The starting design is a 113-residue nanobody that sits on a loop-rich, largely hydrophobic surface of its target, a DUF192 domain-containing protein from Candidatus Pacearchaeota.

Target: MVVINHKGKKINIPAKKVSFFSTGLIFRTKNTKNLWFRNLPKGNFSLTSLFVFFPFLVLWLDEKNNVIDTRIAGPFKLSIKTKRIFSSIIEIPLNKRNIKIINFFVGKGNI

Starting design: QVQLVESGGGLVQPGRSLRLSCAASGYIDDDPTMAWYRQAPGKQRELVASIFGGDRTVYADSVKGRFTISRDNGKNTVYLQMNSLKPEDTAVYYCNVGTIQYWGQGTQVTVSS

The predicted pose of the binder on its target:
């Protein structure tokens, strides 16, 4: 579980903590866990979706867990990056389990 | 602190061999994904080879049969054995571990007569 802040609202996201060198979503199914890459070092780096077979939501976070950028990433992209300075990343597969989270970031909820 | 250090590049004649090494410092999962990329002048960076869990490998078509990716038993070092080098292999070579692409200086490979 990670508590993040977006648009003045606190959101709990179930996610597995992973290290900088994690394989991430590579060769996983779309039903895999959400991943939290925390405490990332400073540097010029991006994500790859090479050998990822499903779309996923990317959240870039600052050191206070504020969401500073978002992207729907497709499979097989060499590089997925932001121009913003960030401290952690959450990868959220586009699946039914994550539907409430995805709807919050991609569009307004009509609930 | 995370570091990736590429080495083993150089200037060689066509048909010769080079062995690239990449040492990773920091925590690496038991079953890491490791890769080599290259970027030639004026071109986009491209995947050269990947090694995955269970030592499965994937190669770009342009290097199949000539290049071999491997890693040590500790899985902290990834290698690229480059045989039968061609001028078209001239590029800066970069290593990577995992899904995060951290781009350092790389190691220059130049294949020229």
């Amino acid at each position: 579980m990670v508590v993040i802040n977006h648009k003045g609202k606190k959101i709990n996201i179930p996610a597995k903590k992973v290290s900088f060198f994690s394989t991430g979503l590579i060769f996983r199914t779309k039903n895999t866990k959400n991943l939290w890459f925390r405490n990332l070092p400073k540097g010029n780096f991006s994500l790859t979706s090479l050998f990822v077979f499903f779309p996923f939501l990317v959240l870039w976070l600052d050191e206070k867990n504020n969401v500073i950028d978002t992207r729907i990433a497709g499979p097989f992209k060499l590089s997925i990056k932001t121009k913003r300075i960030f401290s952690s990343i959450i990868e959220i597969p586009l699946n039914k389990r994550n539907i409430k989270i995805i709807n919050f970031f991609v569009g307004k909820g009509n609930i | 602190q995370v570091q990736l250090v590429e080495s083993g590049g150089g200037l060689v004649q066509p048909g010769r061999s080079l062995r690239l090494s990449c040492a990773a410092s920091g925590y690496i999962d038991d079953d890491p994904t490791m890769a080599w990329y290259r970027q030639a002048p004026g071109k986009q960076r491209e995947l050269v080879a990947s090694i995955f869990g269970g030592d499965r490998t994937v190669y770009a078509d342009s290097v199949k049969g000539r290049f071999t990716i491997s890693r040590d038993n500790g899985k902290n070092t990834v290698y690229l054995q480059m045989n039968s080098l061609k001028p078209e292999d001239t590029a800066v070579y970069y290593c990577n571990v995992g899904t995060i692409q951290y781009w350092g200086q790389g190691t220059q490979v130049t294949v020229s007569s």

Numbering runs sequentially along each chain, not by an antibody scheme. The binder's CDR3 makes backbone hydrogen bonds from T99 to target S22 and T48, and from Q101 to target S46, while its I100 and Y102 rest against target F20 and F45. Binder V2, L4, A24, I28 and V97 gather around target F21, and CDR2 covers target I26, F27 and F51.

Structures and binding changes alike are a model's computed view of each variant's interface, not measurements. Each step is compared with the baseline, the best design so far.

Step 1. Following R56I+Y102L, how does the binder compare with the baseline?

Result: It is predicted to bind far worse. In the baseline, binder R56 lies against target F27, and binder Y102 against target F20 and F45. The variant cannot be placed reliably, so there are no new contacts to inspect and neither substitution can be singled out.

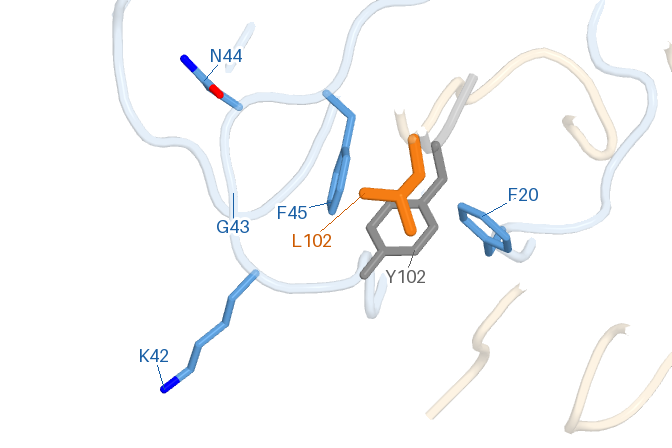
Y102L beside target F20 and F45, with the old side chain in gray, the new one in orange and target residues in blue. In every panel, a dashed line is a polar contact in that particular model; some don't hold up in repeat predictions, and the text doesn't count them.

Step 2. Could T33Q give the binder a tighter hold on the target?

Result: No, the predicted hold stays similar. Glutamine keeps the CDR1 backbone hydrogen bond to target T23, gives up threonine's side-chain bond to it, and reaches target I26. Binder Y102 also loses contact with target F20. The gain and losses may cancel, and T33 stays.

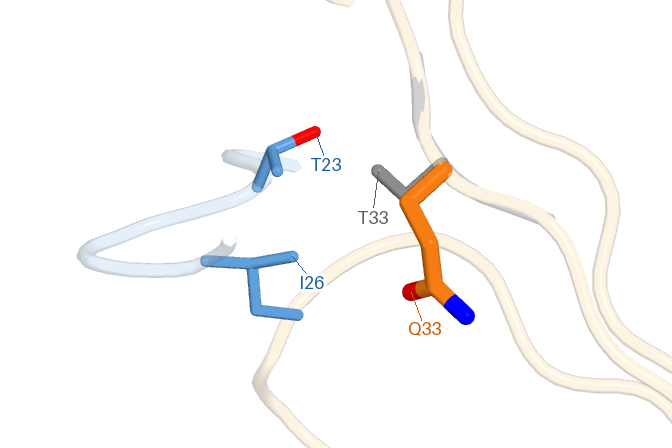
T33Q with target T23 and I26.

Step 3. Is Y27N+Y102L an upgrade?

Result: No, it is a large predicted downgrade. The binder gives up two aromatic rings, one against target S19 and one against target F20 and F45, and no dependable pose emerges. Y102L is common to this step and the first, which casts suspicion on it without isolating it.

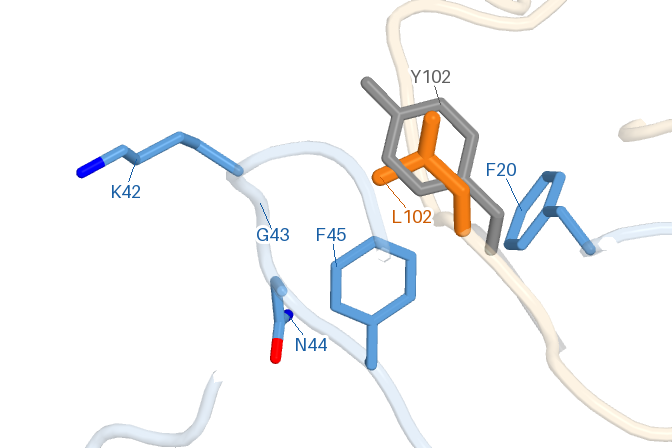
Y102L with target F20, F45 and nearby K42 to N44.

Step 4. Is the V58F variant predicted to bind the target more strongly?

Result: Yes, it appears to bind more strongly in the model. Both side chains at this CDR2 position touch target F51. Phenylalanine probably offers that ring a broader surface than the short, branched valine does. V58F enters the baseline.

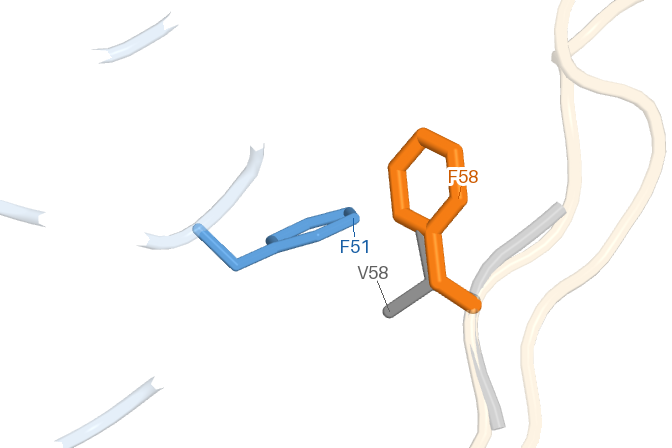
V58F with target F51.

Step 5. Following D29P+T99Q, how does binding compare with the baseline?

Result: The variant is predicted to bind better. Binder D29 only grazes the target, whereas proline sets a nonpolar ring against target F21. In CDR3, Q99 keeps the backbone bonds to target S22 and T48, and its longer side chain adds hydrogen bonds to target E91 and the backbone of target L25. Its packing shifts from target T23 and F37 to I26, L47 and T48.

Either substitution could be responsible, and the gain comes even though binder Y27 leaves target S19 and binder Y102 leaves target F20. Both are carried forward.

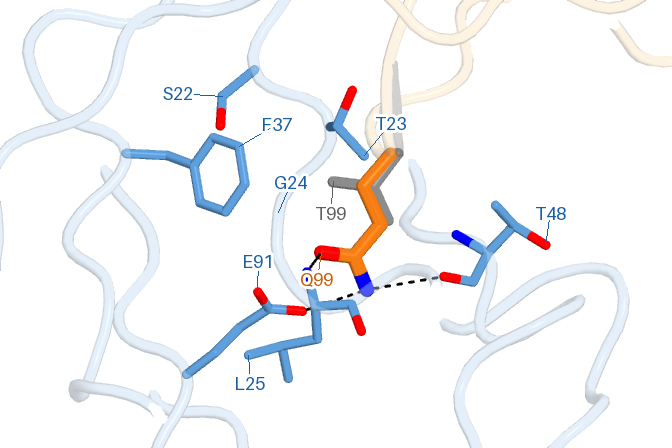
T99Q among target S22 to L25, F37, T48 and E91.

Step 6. Could P29I+G98R tighten the binder's hold?

Result: No, the predicted hold is far looser, with no reliable placement. Binder G98 lies close to target F21, S22, T23 and I26, where a long, charged arginine may not fit. Isoleucine also replaces the proline against target F21, so the cause remains uncertain.

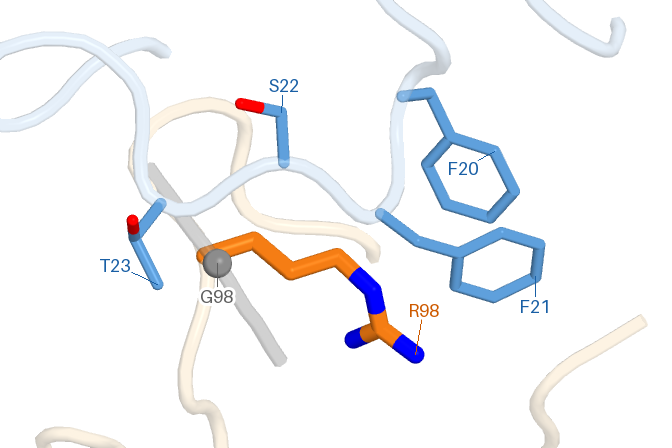
G98R beside target F20, F21, S22 and T23.

Step 7. Is R56F+V97L an upgrade?

Result: No, it is a predicted downgrade. Binder position 56 still touches target F27, and position 97 still touches target F21, but binder T33 loses its backbone hydrogen bond to target T23. The new side-chain shapes may nudge CDR1 out of position, though their separate effects are unknown.

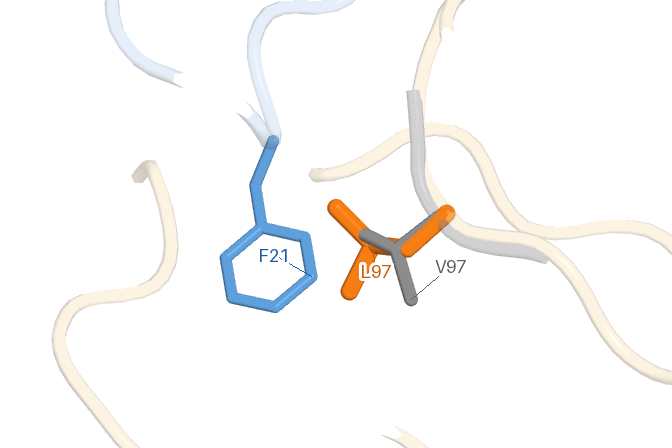
V97L with target F21.

Step 8. Is the R56F+Q99V variant predicted to bind more strongly?

Result: No, its modelled binding is far weaker. Binder F56 hardly reaches target F27, and binder T33 again loses its backbone bond. V99 retains the backbone pairing and plenty of packing, but cannot make glutamine's side-chain hydrogen bonds to target L25, T48 and E91. Since the previous step shares R56F, those missing bonds plausibly explain the steeper fall.

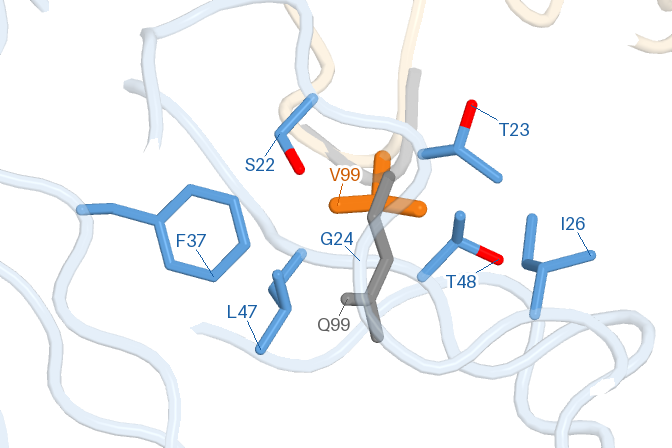
Q99V among target S22 to G24, I26, F37, L47 and T48.

Step 9. Following Q99M, how does the binder compare with the baseline?

Result: It is predicted to bind worse. Methionine has similar reach, keeps the backbone pairing and touches target G24, L25, T48, F56 and E91. Binder I100 and Q101 also gain contact with target L47. The side-chain hydrogen bonds at position 99 disappear, however, suggesting that this site rewards glutamine's amide beyond simple filling of space. Q99 stays.

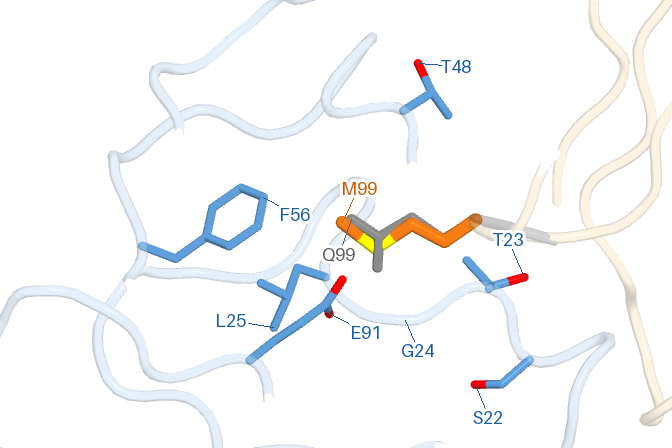
Q99M among target S22 to L25, T48, F56 and E91.

Step 10. Could I28V+Q101L give the binder a tighter hold?

Result: Yes, the predicted hold is tighter. Binder V28 touches target F21, as isoleucine does. L101 keeps the backbone pairing with target S46, trading glutamine's side-chain bonds to target S46 and L78 for packing against target L78 and S79, alongside T48. Leucine may suit this partly nonpolar patch better, although the pair leaves the credit undivided.

Binder Y27 also returns to target S19, and binder Y102 to target F20. Both substitutions join the baseline.

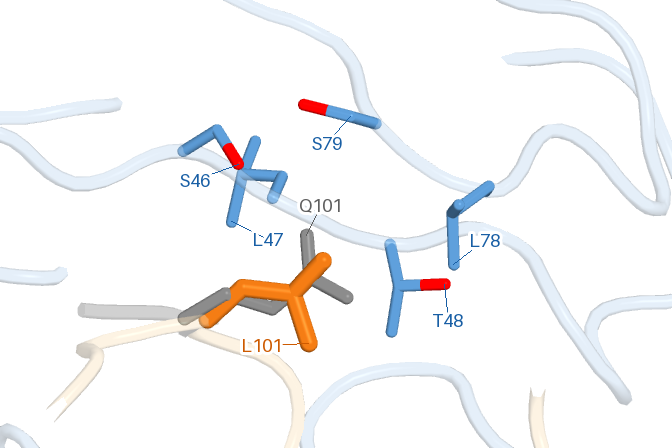
Q101L with target S46, L47, T48, L78 and S79.

Step 11. Is Y27N+R56F an upgrade?

Result: No, it is a severe predicted downgrade. The substitutions replace the binder side chains that meet target S19 and F27, and the resulting pose is too uncertain to explain the loss. Each has appeared in an unfavorable pair before, but neither has been tried alone.

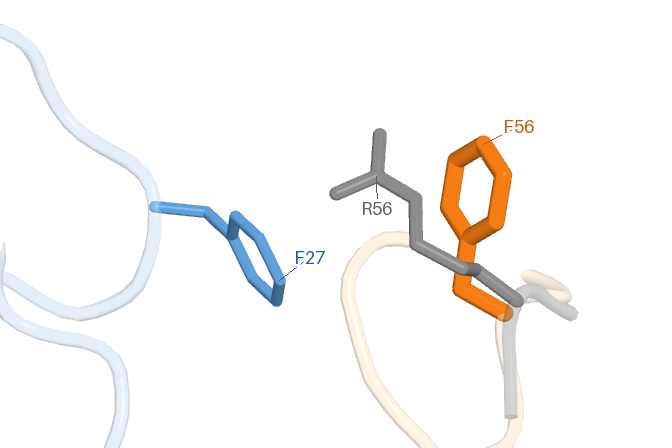
R56F beside target F27, with the variant laid onto the earlier design's pose.

Step 12. Is the V97T variant predicted to bind more strongly?

Result: No, it is expected to bind more weakly. Threonine resembles valine in shape and touches target F20 as well as F21, but brings a hydroxyl to these nonpolar rings, probably a poor match. Binder Q99 also loses its backbone bond to target S22 and its packing against target T48, and binder Y27 leaves target S19. A new contact from binder Y102 to target G43 evidently does not compensate.

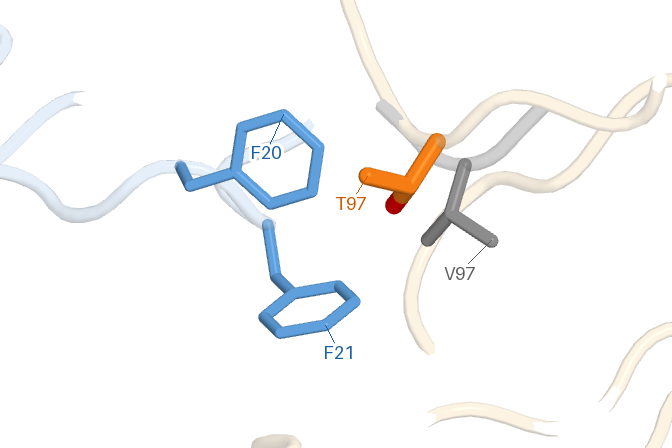
V97T with target F20 and F21.

Step 13. Following L101A, how does binding compare with the baseline?

Result: It is predicted to be far worse. Alanine preserves the backbone bond to target S46 but loses the packing against target T48, L78 and S79, and binder Y102 leaves target F20. New contacts form from binder R45 to target L78 and from binder W103 to target N44 and S46, without rescuing the design. Leucine's bulk seems important here.

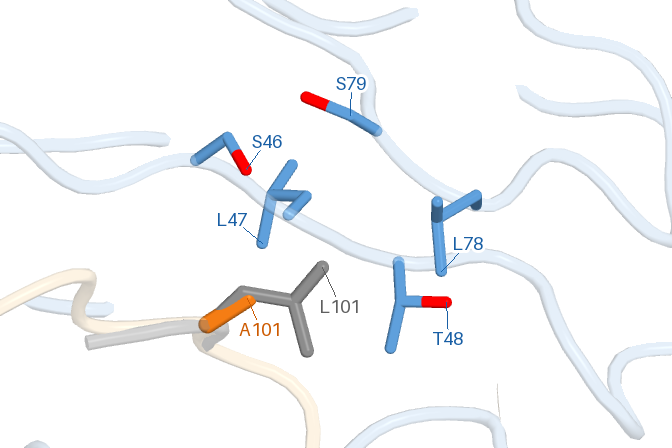
L101A with target S46, L47, T48, L78 and S79.

Step 14. Could F52R tighten the hold on the target?

Result: No, the computed hold is much looser. Binder F52 spans target I26, F27 and F51, whereas arginine reaches only F27. Binder R56 also loses target F27, and binder Y102 loses target F20. A flexible, charged side chain is likely a poor replacement for a ring in this hydrophobic cluster.

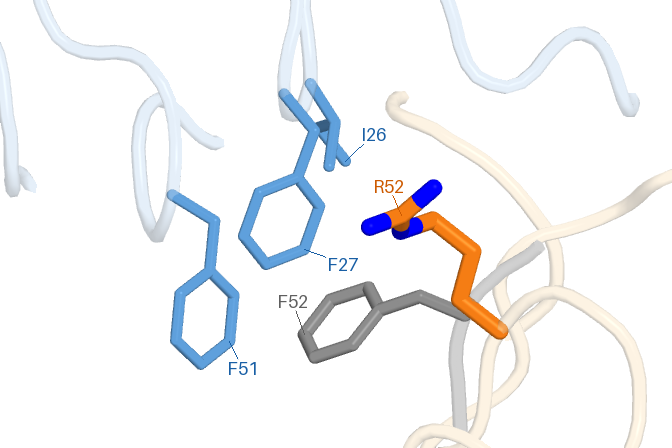
F52R with target I26, F27 and F51.

Step 15. Is P29M an upgrade?

Result: No, it is a predicted downgrade. Methionine still meets target F21, but its CDR1 neighbors rearrange: V28 loses that ring, and Y27 moves to it from target S19. Proline's constrained backbone may help hold the loop in a useful shape, and it stays in the baseline.

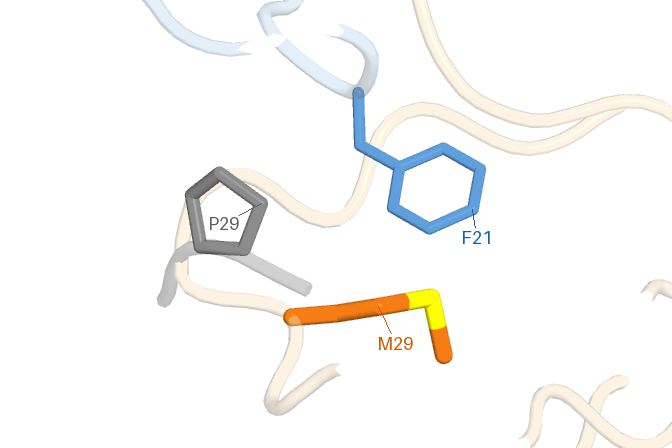
P29M beside target F21, with the old binder laid onto the new pose.

Step 16. Is the V97Y+Y102H variant predicted to bind more strongly?

Result: No, it is predicted to bind far more weakly, and its position on the target is unresolved. Tyrosine may be too large for valine's place beside target F21, while histidine offers target F20 and F45 a smaller, more polar ring. Either or both could cause the loss.

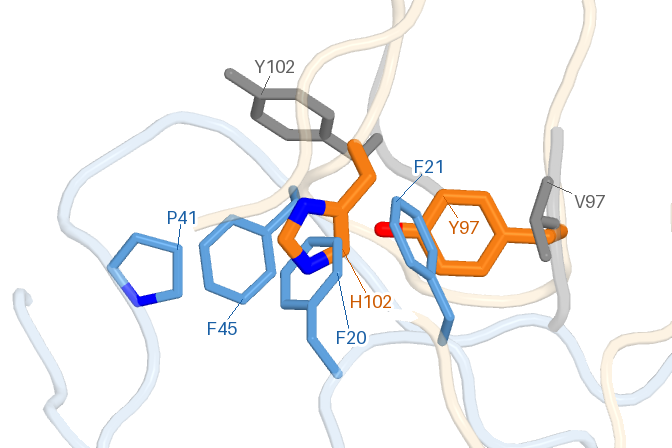
V97Y+Y102H near target F20, F21, P41 and F45, with the variant laid onto the earlier design's pose.

Step 17. Following Y27T+S50T, how does the binder compare with the baseline?

Result: It is predicted to bind comparably. Binder T27 only brushes target S19 and F21, and binder position 50 skims target F51 with either side chain. Tyrosine's packing against target S19 therefore looks dispensable, so its loss alone is unlikely to explain the Y27N results. Neither substitution is kept.

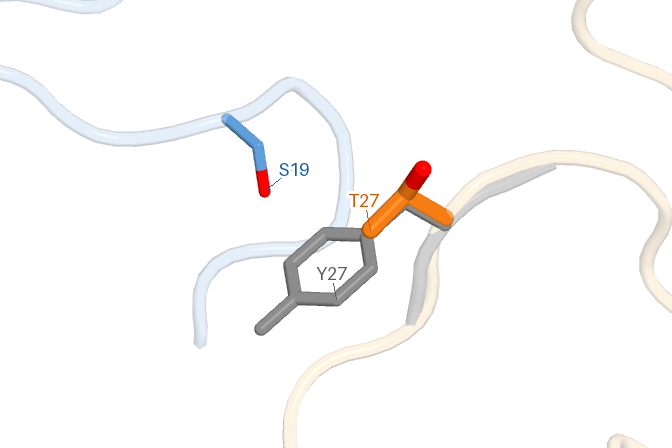
Y27T with target S19.

Step 18. Could Y102P give the binder a tighter hold?

Result: No, the predicted hold is far looser. Proline still touches target F20 and F45, but neighboring binder L101 loses target L78. Proline removes the aromatic ring and restricts the backbone right beside the CDR3 segment that pairs with the target, and either effect could matter. Y102 stays.

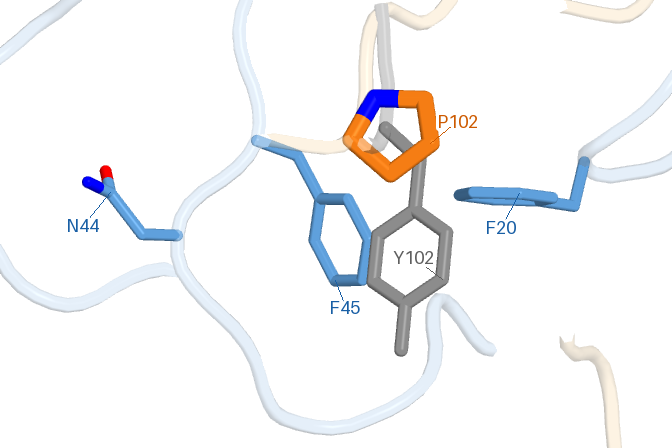
Y102P with target F20, N44 and F45.

The best design is the baseline reached in step 10. It carries I28V+D29P+V58F+T99Q+Q101L, has a confidently modelled interface, and is predicted to bind far better than the start.

Final design: QVQLVESGGGLVQPGRSLRLSCAASGYVPDDPTMAWYRQAPGKQRELVASIFGGDRTFYADSVKGRFTISRDNGKNTVYLQMNSLKPEDTAVYYCNVGQILYWGQGTQVTVSS

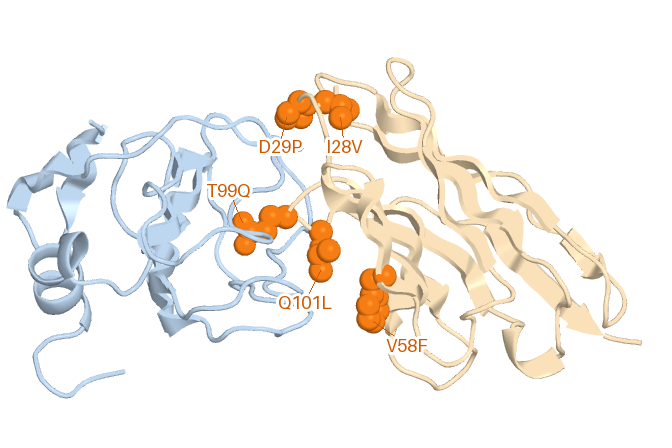
The whole final complex, with the target in pale blue, the binder in pale orange and the side chains that differ from the start as orange spheres.

For this target, the predictions favor a CDR3 that pairs its backbone with target S22, S46 and T48 and supports that pairing with well-matched side chains. Binder position 99 does best with glutamine, whose amide reaches target E91 and the backbone of target L25 and T48. Position 101 favors leucine's nonpolar bulk against target L78. Binder I100 and Y102 cover target F20 and F45, and every variant that replaces Y102 fares much worse, although only proline is tried alone.

Elsewhere, the predictions favor hydrophobic cover for the target's phenylalanines. That means aromatic rings at binder positions 52 and 58 against target F51, and compact nonpolar residues, notably binder P29 and V97, around target F21. Binder positions 27, 33 and 50 show some tolerance for change.

They argue against charge at binder position 52, a polar group at 97, a nonpolar replacement at 99, a very small side chain at 101 and proline at 102. Replacing binder R56, introducing N27 or enlarging positions 97 and 98 also looks risky, though that evidence comes only from paired substitutions.